How can a small helical protein cover a patch of aliphatic and aromatic side chains while also satisfying the polar groups among them? That is the problem posed by this site on a Toprim domain-containing protein from Sulfurihydrogenibium, where helices, strands and loops all contribute to one surface.

The target sequence, possibly a single domain of the protein: MLVEGKRDLKKLSSYGISNIIVLQGKKYYDVVESILNNFNKCIILFDVDKHGDKMFQKFSQMLKAEGIQVDSSYRDYIKSLNIEEIENLP

The starting design, an 86-residue minibinder: SDEEIEKAAEKIAEKVLKKMKENGESPDSVKLQLALAMAALFQELAKKPDKKSKSPEERKRRVERIRKVLLPALRKALQEIEAAAA

This is the structural model for those sequences.
Amino acid sequence: MLVEGKRDLKKLSSYGISNIIVLQGKKYYDVVESILNNFNKCIILFDVDKHGDKMFQKFSQMLKAEGIQVDSSYRDYIKSLNIEEIENLP
Amino acid sequence: SDEEIEKAAEKIAEKVLKKMKENGESPDSVKLQLALAMAALFQELAKKPDKKSKSPEERKRRVERIRKVLLPALRKALQEIEAAAA
């Protein structure tokens, strides 16, 4: 799962989720390369706001170009609940 | 009532676990699915009452009560997924 920041990482880790990649503090091509080396599918969970939408589109394009399946269904569901940040999950 | 909330959470957990077995979904995906299903249930319960709640304090107490019931159910279901993945 690809998340924006360390707070998002902490929240998802509290559920016992282990395969988390954090964007904050990393170069974008290093993030993409990490995904390519380990996965064929990526769930993108960037914050649901203008910045997060731009980053979602950018990474979706980059990952799809490399043949990685991008799963937007979980982010779309979070958006439908009017939740803006992963850290605000229960 | 608290009992109804617990039953709804248990039912959701059962459905998610059943889908995991049928579809071969990863444990991490199932855990996220559970968390989102509980978040959705939490929102439905928080919205459902008398939309006429006029007190911020009463709304806070209701939200806290719902969280006290849902969080243990989520943790139990997460533990079951972890055990099944072992």

All structures and changes in binding described here come from computation, and none is measured in the lab. The binder starts with helix 2 lying across the site and helix 3 offering further contact. Each mutant is made from, and compared with, the working design, meaning the best one so far. Replacements are always in the binder.

## Mutant 1

What does K31A/L32R/L36Y do to helix 2?

Result: It ranks far worse, and the starting design stays. Binder L32 normally rests against target M1, L45 and Y74, and L36 against target Y74, Y77, I78 and L89, while K31 hydrogen-bonds to the backbone of target G16. The mutant cannot be placed reliably, so its contacts are unknown. A charge in the nonpolar setting of L32 is one plausible cause.

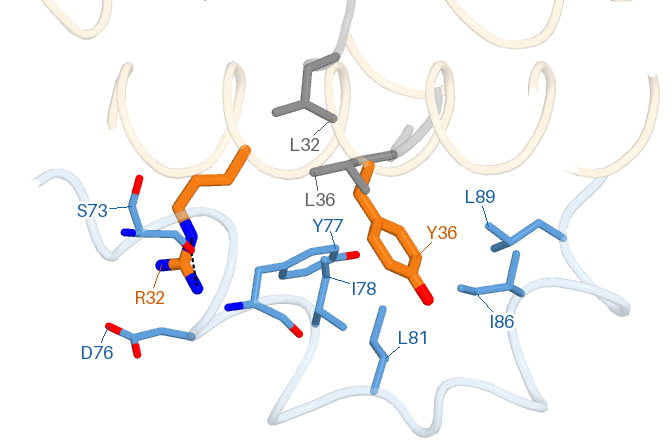
L36Y and L32R near target Y77, I78, L81 and L89, with old side chains gray, new ones orange and target residues blue. Dashes in these pictures mark polar contacts in a single prediction; the text follows the consensus of the predictions, so the two can differ.

## Mutant 2

How does Q33L/A40E, also in helix 2, fare?

Result: Predicted affinity increases, and this becomes the working design. Binder Q33 gives up its hydrogen bond and packing with target Y74, and the new leucine lies against target Y77. Binder E40 keeps the alanine's contact with target L81 and also reaches Y77, adding a hydrogen bond. A tyrosine offers both a nonpolar ring and a polar hydroxyl, so either replacement, or both, could account for the gain.

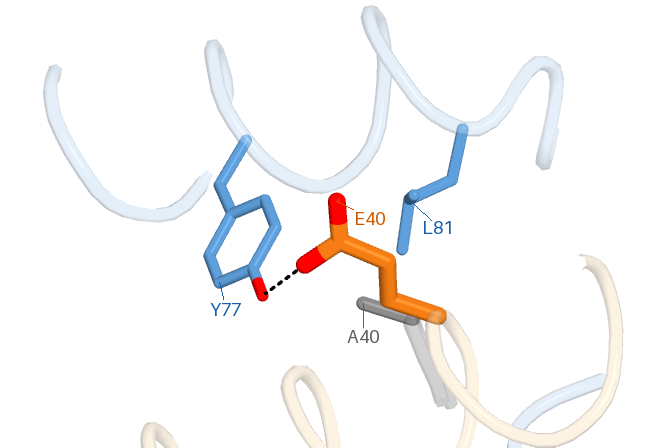
A40E beside target Y77 and L81.

## Mutant 3

What follows from D28N/K31Y/L36R?

Result: The calculation strongly disfavors it, and it is dropped. In the working design, binder D28 hydrogen-bonds to target N19 and K31 to the backbone of target G16, and both touch target I17. No dependable arrangement emerges for the mutant. It may both disturb this hold on the target's loop and force a charge into the hydrophobic surroundings of binder L36.

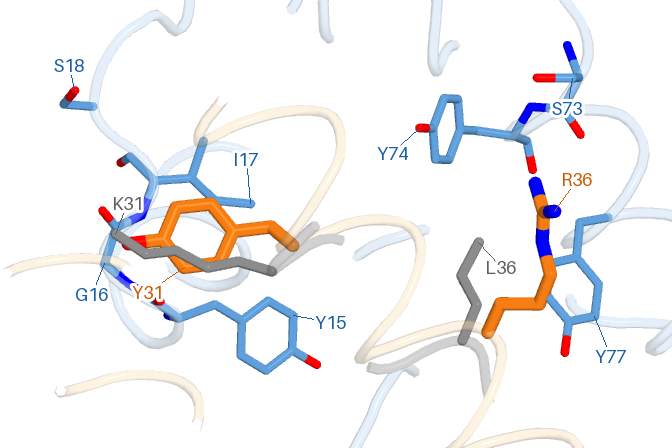
K31Y and L36R, overlaid on the earlier design's pose, with target G16, I17, Y74 and Y77.

## Mutant 4

What happens when D28E/L32Y/A39V enlarges three side chains of helix 2?

Result: The mutant comes out far behind in the prediction. Binder D28 ordinarily meets target I17 and N19, L32 meets target M1, L45 and Y74, and A39 sits against target P90. Extra bulk could spoil a close fit at any of these places, but the modelled complex is too uncertain to show where.

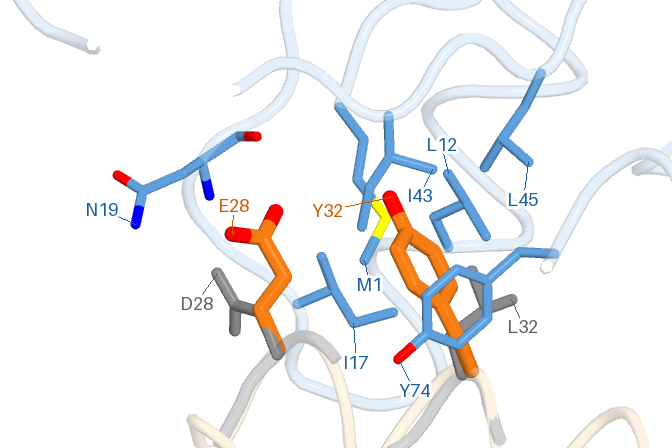
L32Y and D28E, superimposed on the earlier design's pose, with target M1, N19, L45 and Y74.

## Mutant 5

How does E25F/L36A/Q43I, spanning a loop and helix 2, compare?

Result: Predicted affinity decreases. Alanine at binder position 36 still reaches target Y77 but no longer Y74, I78 or L89. Binder I43 loses the glutamine's hydrogen bond to the backbone of target L81 and only grazes target L81 and I83, while F25 finds no lasting partner. Binder S29 gains contact with target Y74, apparently too little to compensate.

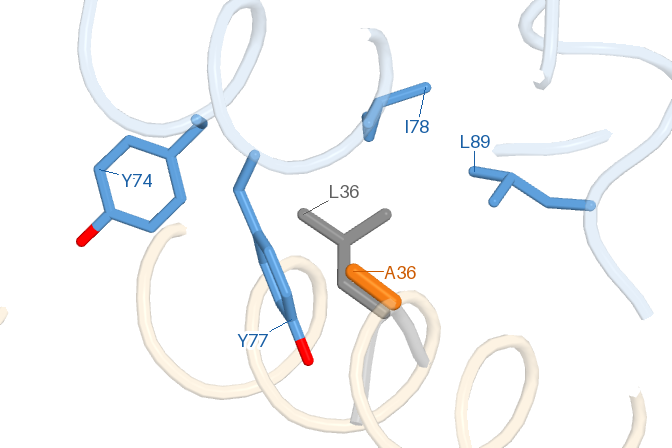
L36A among target Y74, Y77, I78 and L89.

## Mutant 6

What is the effect of E40D/L78F, in helices 2 and 3?

Result: The pair is computed to be unfavorable, so binder E40 and L78 remain. The shorter D40 still hydrogen-bonds to target Y77 and touches target L81, and F78 meets target Y15 as the leucine does. With the same partners before and after, the contacts do not explain the decline.

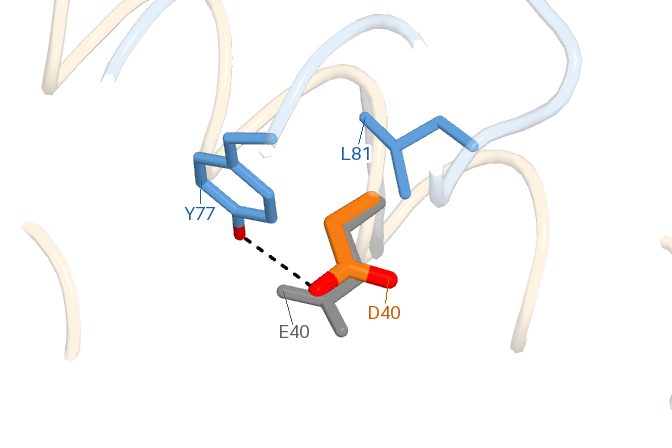
E40D next to target Y77 and L81.

## Mutant 7

Where does K31R/L32E/A39R, with its added charges, rank?

Result: It ranks much worse, with no trustworthy placement on the target. Binder L32 and A39 normally cover largely nonpolar surface, around target L45 and P90 respectively, and removing water from charged groups there is probably costly. K31R conserves its charge, but whether it preserves the bond to target G16 is unknown.

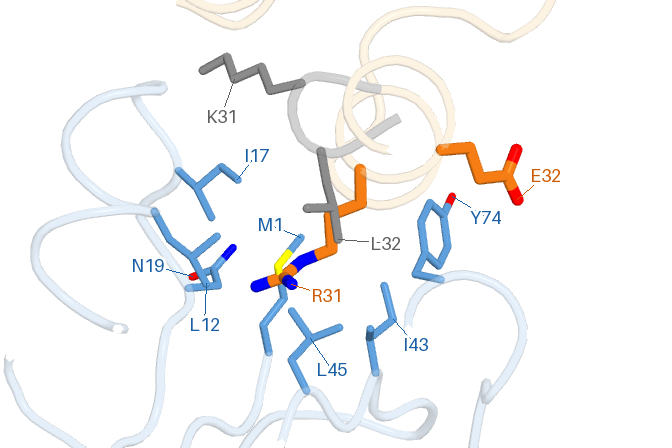
L32E and K31R, laid onto the earlier design's pose, with target M1, I17, L45 and Y74.

## Mutant 8

What comes of S29E/A35V/A77G, in helices 2 and 3?

Result: It is favored by the calculation, and all three replacements enter the working design. Where binder S29 only brushes the surface, E29 forms a salt bridge with target K41, lies against target I43 and Y74, and hydrogen-bonds to that tyrosine. Binder V35 keeps the alanine's contact with target Y15 and extends to L89 and P90. Binder position 77 has no stable contact in either form. Charge pairing and fuller packing are both likely contributors, though their shares cannot be separated.

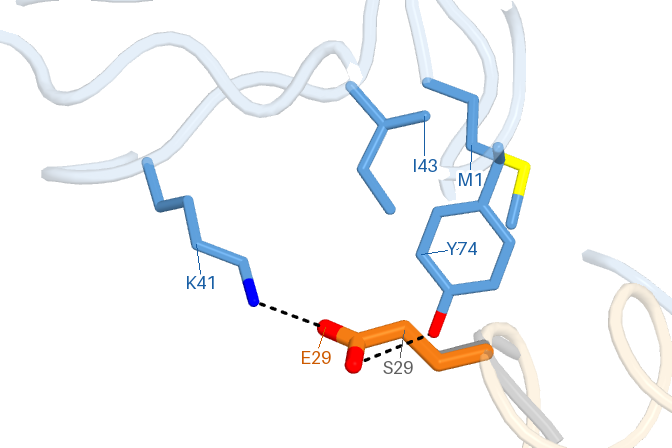
S29E with target M1, K41, I43 and Y74.

## Mutant 9

How does the design respond to D28H/E29Q/L36R?

Result: Predicted affinity decreases sharply, and the binder's position becomes uncertain. Glutamine cannot reproduce the salt bridge from binder E29 to target K41, and histidine may not match the hydrogen bonds from D28 to target S18 and N19. L36R again aims a charge toward target I78 and L89, which makes it a suspect here as in mutant 3.

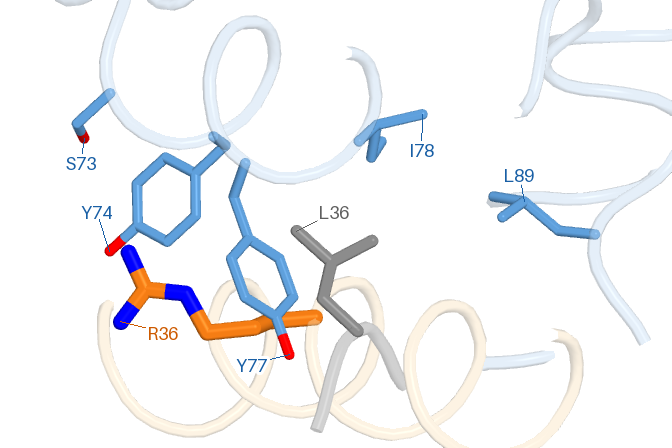
L36R near target Y74, Y77, I78 and L89.

## Mutant 10

What does A39K/E40F do at adjacent positions in helix 2?

Result: This mutant comes out behind in the prediction. Binder K39 reaches beyond target P90 to L81 and I83, but F40 retains only target L81, losing the glutamate's hydrogen bond and packing with target Y77. Binder L36 also parts from target Y74. The lysine's wider reach seems not to repay these losses at the tyrosines.

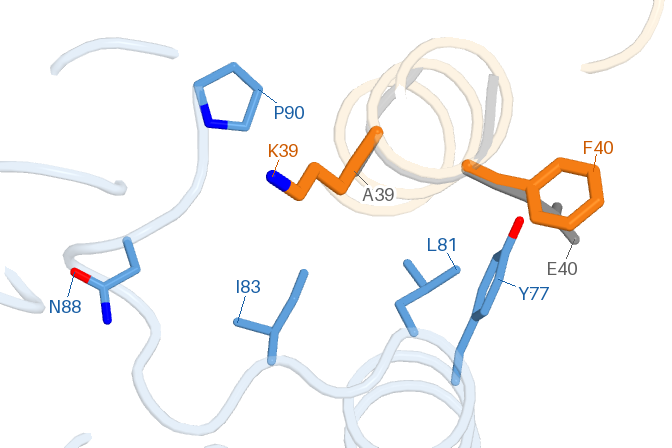
A39K and E40F with target Y77, L81, I83 and P90.

## Mutant 11

How do the nonpolar replacements E29V/L36F/L71M turn out?

Result: They are disfavored by the calculation. Binder V29 still touches target Y74 but lacks the hydrogen bond to it, the salt bridge to target K41 and the contact with target I43. Binder F36 keeps the leucine's partners, as does M71 in helix 3. Elsewhere, binder L32 gains target I17 while V35 loses target P90. The missing glutamate interactions are the most evident explanation, although the ring at 36 may also shift the fit.

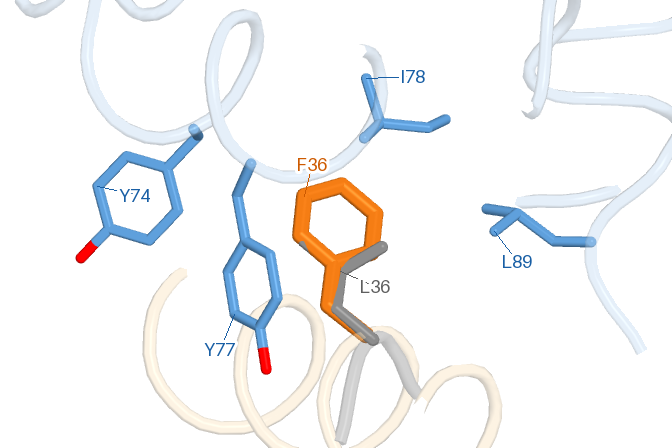
L36F amid target Y74, Y77, I78 and L89.

## Mutant 12

What if two leucines are exchanged, as in L32R/L78V?

Result: The change is computed to be highly unfavorable, and no reliable complex is obtained. Valine shortens the helix 3 side chain that meets target Y15, while arginine replaces the one lying against target M1, L45 and Y74. Mutants 1, 4 and 7 also alter binder L32 and end the same way, suggesting a need for leucine there, though none changes it alone.

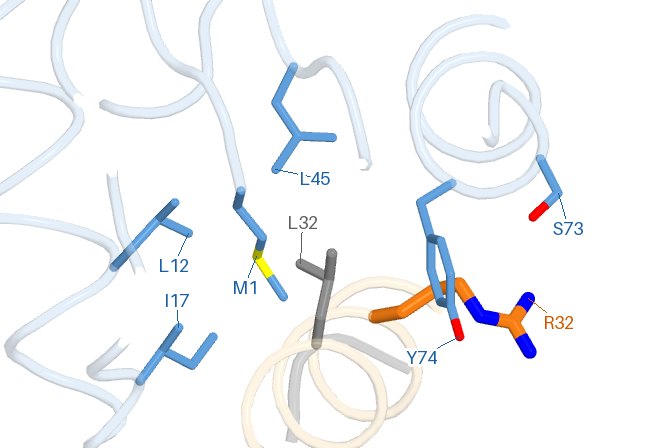
L32R, overlaid on the earlier design's pose, with target M1, L45 and Y74.

## Mutant 13

What is predicted for D28G/L36H?

Result: It ranks far worse, and the binder has no well-defined position. Glycine removes the carboxylate with which binder D28 engages target S18 and N19, and it tends to destabilize helices. Histidine puts a polar ring where binder L36 meets target I78 and L89. Either could be responsible.

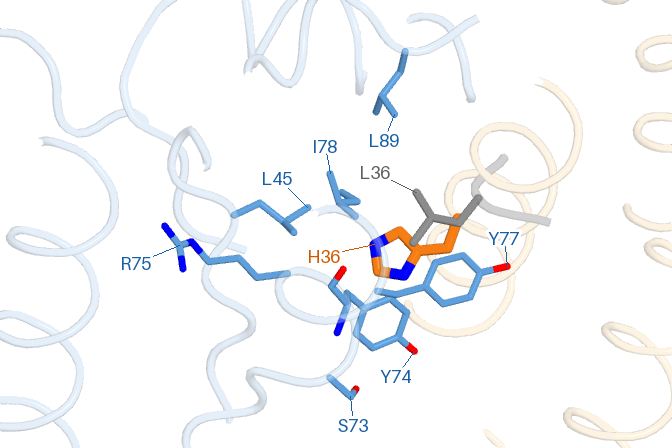
L36H with target Y74, Y77, I78 and L89.

## Mutant 14

How does E4T/F42M/E64A, one replacement in each helix, perform?

Result: It comes out ahead in the prediction and becomes the working design. Binder F42 has no consistent target contact, whereas M42 settles against target P90, perhaps because its flexible chain reaches where a rigid ring cannot. Binder positions 4 and 64 stay out of the interface, and E29 loses its hydrogen bond to target Y74. The new packing may explain the gain, but removing two negative charges could also matter.

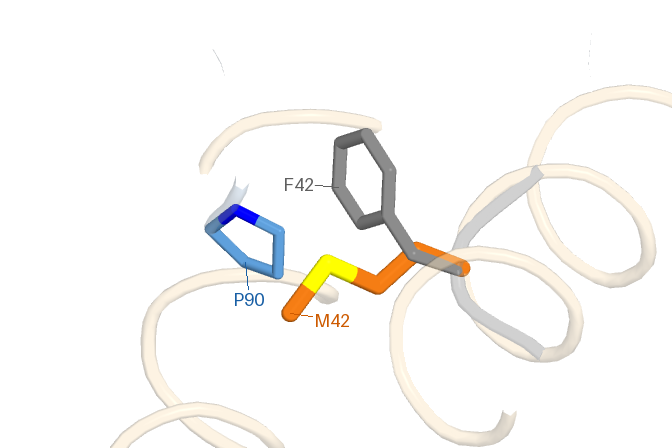
F42M beside target P90.

## Mutant 15

What does E29L/L74H bring to helices 2 and 3?

Result: Predicted affinity decreases greatly. Binder L29 keeps contact with target I43 and Y74 and avoids the glutamate's closeness to the like-charged target D71, but it forfeits the salt bridge to target K41. Binder H74, like the leucine before it, only skims target Y15 and P90. Meanwhile binder V35 and L71 both lose target P90, and L36 loses target Y74, suggesting a wider loosening that either replacement could cause.

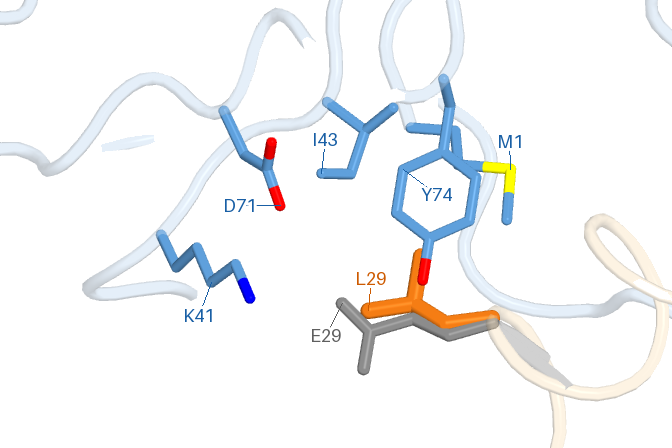
E29L with target K41, I43, D71 and Y74.

## Mutant 16

What happens when E25F/D28L makes two acidic positions hydrophobic?

Result: The calculation heavily disfavors the pair. Binder F25, like the glutamate, hardly meets target Y74. Binder L28 touches target M1 and I17, but its side chain cannot hydrogen-bond to target S18 or N19. Nearby, binder L32 trades target M1 for I17, and E29 loses target I43 while regaining its bond to Y74. Nonpolar contact appears a poor substitute for the aspartate's hydrogen bonds.

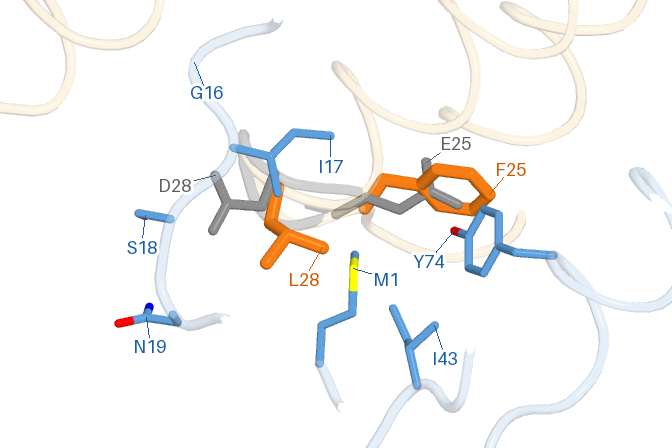
D28L and E25F with target M1, I17, S18, N19 and Y74.

## Mutant 17

How does E25M/V30A, in the loop and early helix 2, compare?

Result: It ranks better, and both replacements are carried forward. Binder M25 has only the marginal contact with target Y74 that E25 has, and position 30 has no steady partner before or after. The visible difference is that binder E29 recovers its hydrogen bond to target Y74. A small adjustment of the helix is possible, but the replaced residues' own contacts do not explain the gain.

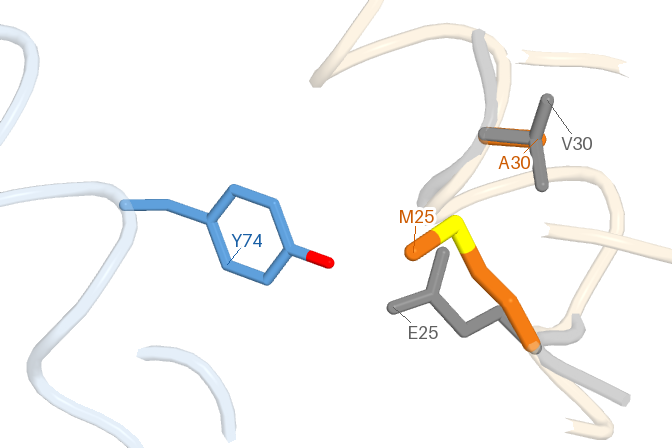
E25M and V30A shown with target Y74.

## Mutant 18

What is the outcome of M25V/K31H?

Result: The mutant falls far behind in the prediction. Binder V25 remains marginal, while H31 keeps target I17 but loses the lysine's packing and backbone hydrogen bond at target G16. Binder L36 loses target Y74 and L89, and L71 loses target P90. Binder K19 and L33 now touch target Y74, and K19 hydrogen-bonds to target S73. The pattern suggests that the binder shifts, possibly because histidine lacks the lysine's reach.

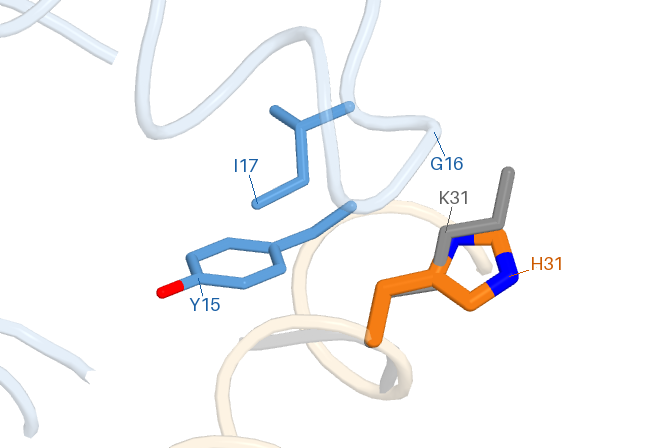
K31H beside target Y15, G16 and I17.

## Mutant 19

What does the calculation make of M25G/A37S?

Result: Predicted affinity is about unchanged, and the working design is retained. Binder G25 gives up a faint contact with target Y74, and S37 in helix 2 grazes target Y77 just as the alanine does. Both positions seem peripheral, which argues against an essential role for the methionine added in mutant 17.

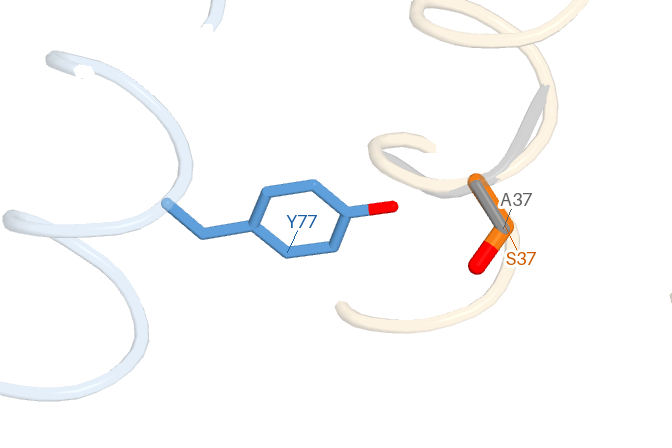
A37S next to target Y77.

## The final design

The best design is mutant 17, which ranks far better than the start in the prediction. It carries E4T/E25M/S29E/V30A/Q33L/A35V/A40E/F42M/E64A/A77G, and its interface is modelled with confidence.

Its sequence: SDETIEKAAEKIAEKVLKKMKENGMSPDEAKLLLVLAMAELMQELAKKPDKKSKSPEERKRRVARIRKVLLPALRKGLQEIEAAAA

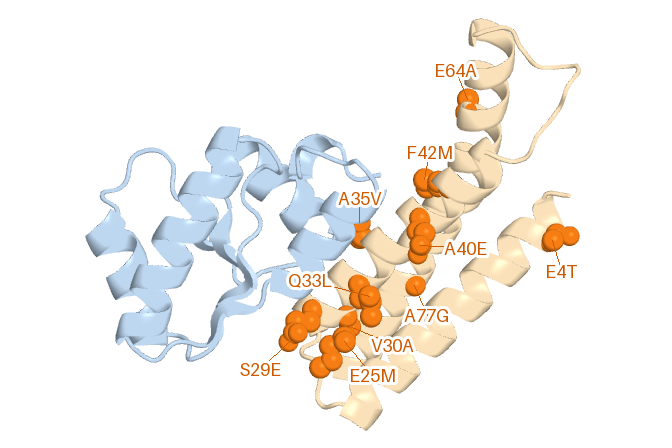
The whole final complex, with the target pale blue, the binder pale orange and side chains that differ from the start as orange spheres.

## What does this target want from a binder?

The predictions favor a helix with an aliphatic center. Binder L32 covers target M1, L45 and Y74, and L36 covers target Y74, Y77, I78 and L89. Around them, binder L33 meets target Y77, V35 and L78 meet target Y15, and V35, A39, M42 and L71 gather around target P90. These positions appear to suit nonpolar side chains, with a small one at 39.

At the edges, the predictions favor specific polar partners. At one end, binder D28 and K31 hydrogen-bond to the target loop from G16 to N19, and E29 pairs with target K41. At the other, binder E40 bonds to target Y77 and Q43 to the backbone of target L81.

The calculations argue against charged or aromatic side chains at binder positions 32 and 36, against shrinking 36 or replacing K31, and against trading the polar groups at 28, 29, 40 and 43 for hydrophobic ones. Because every mutant combines replacements, each of these preferences is an inference from the overall pattern.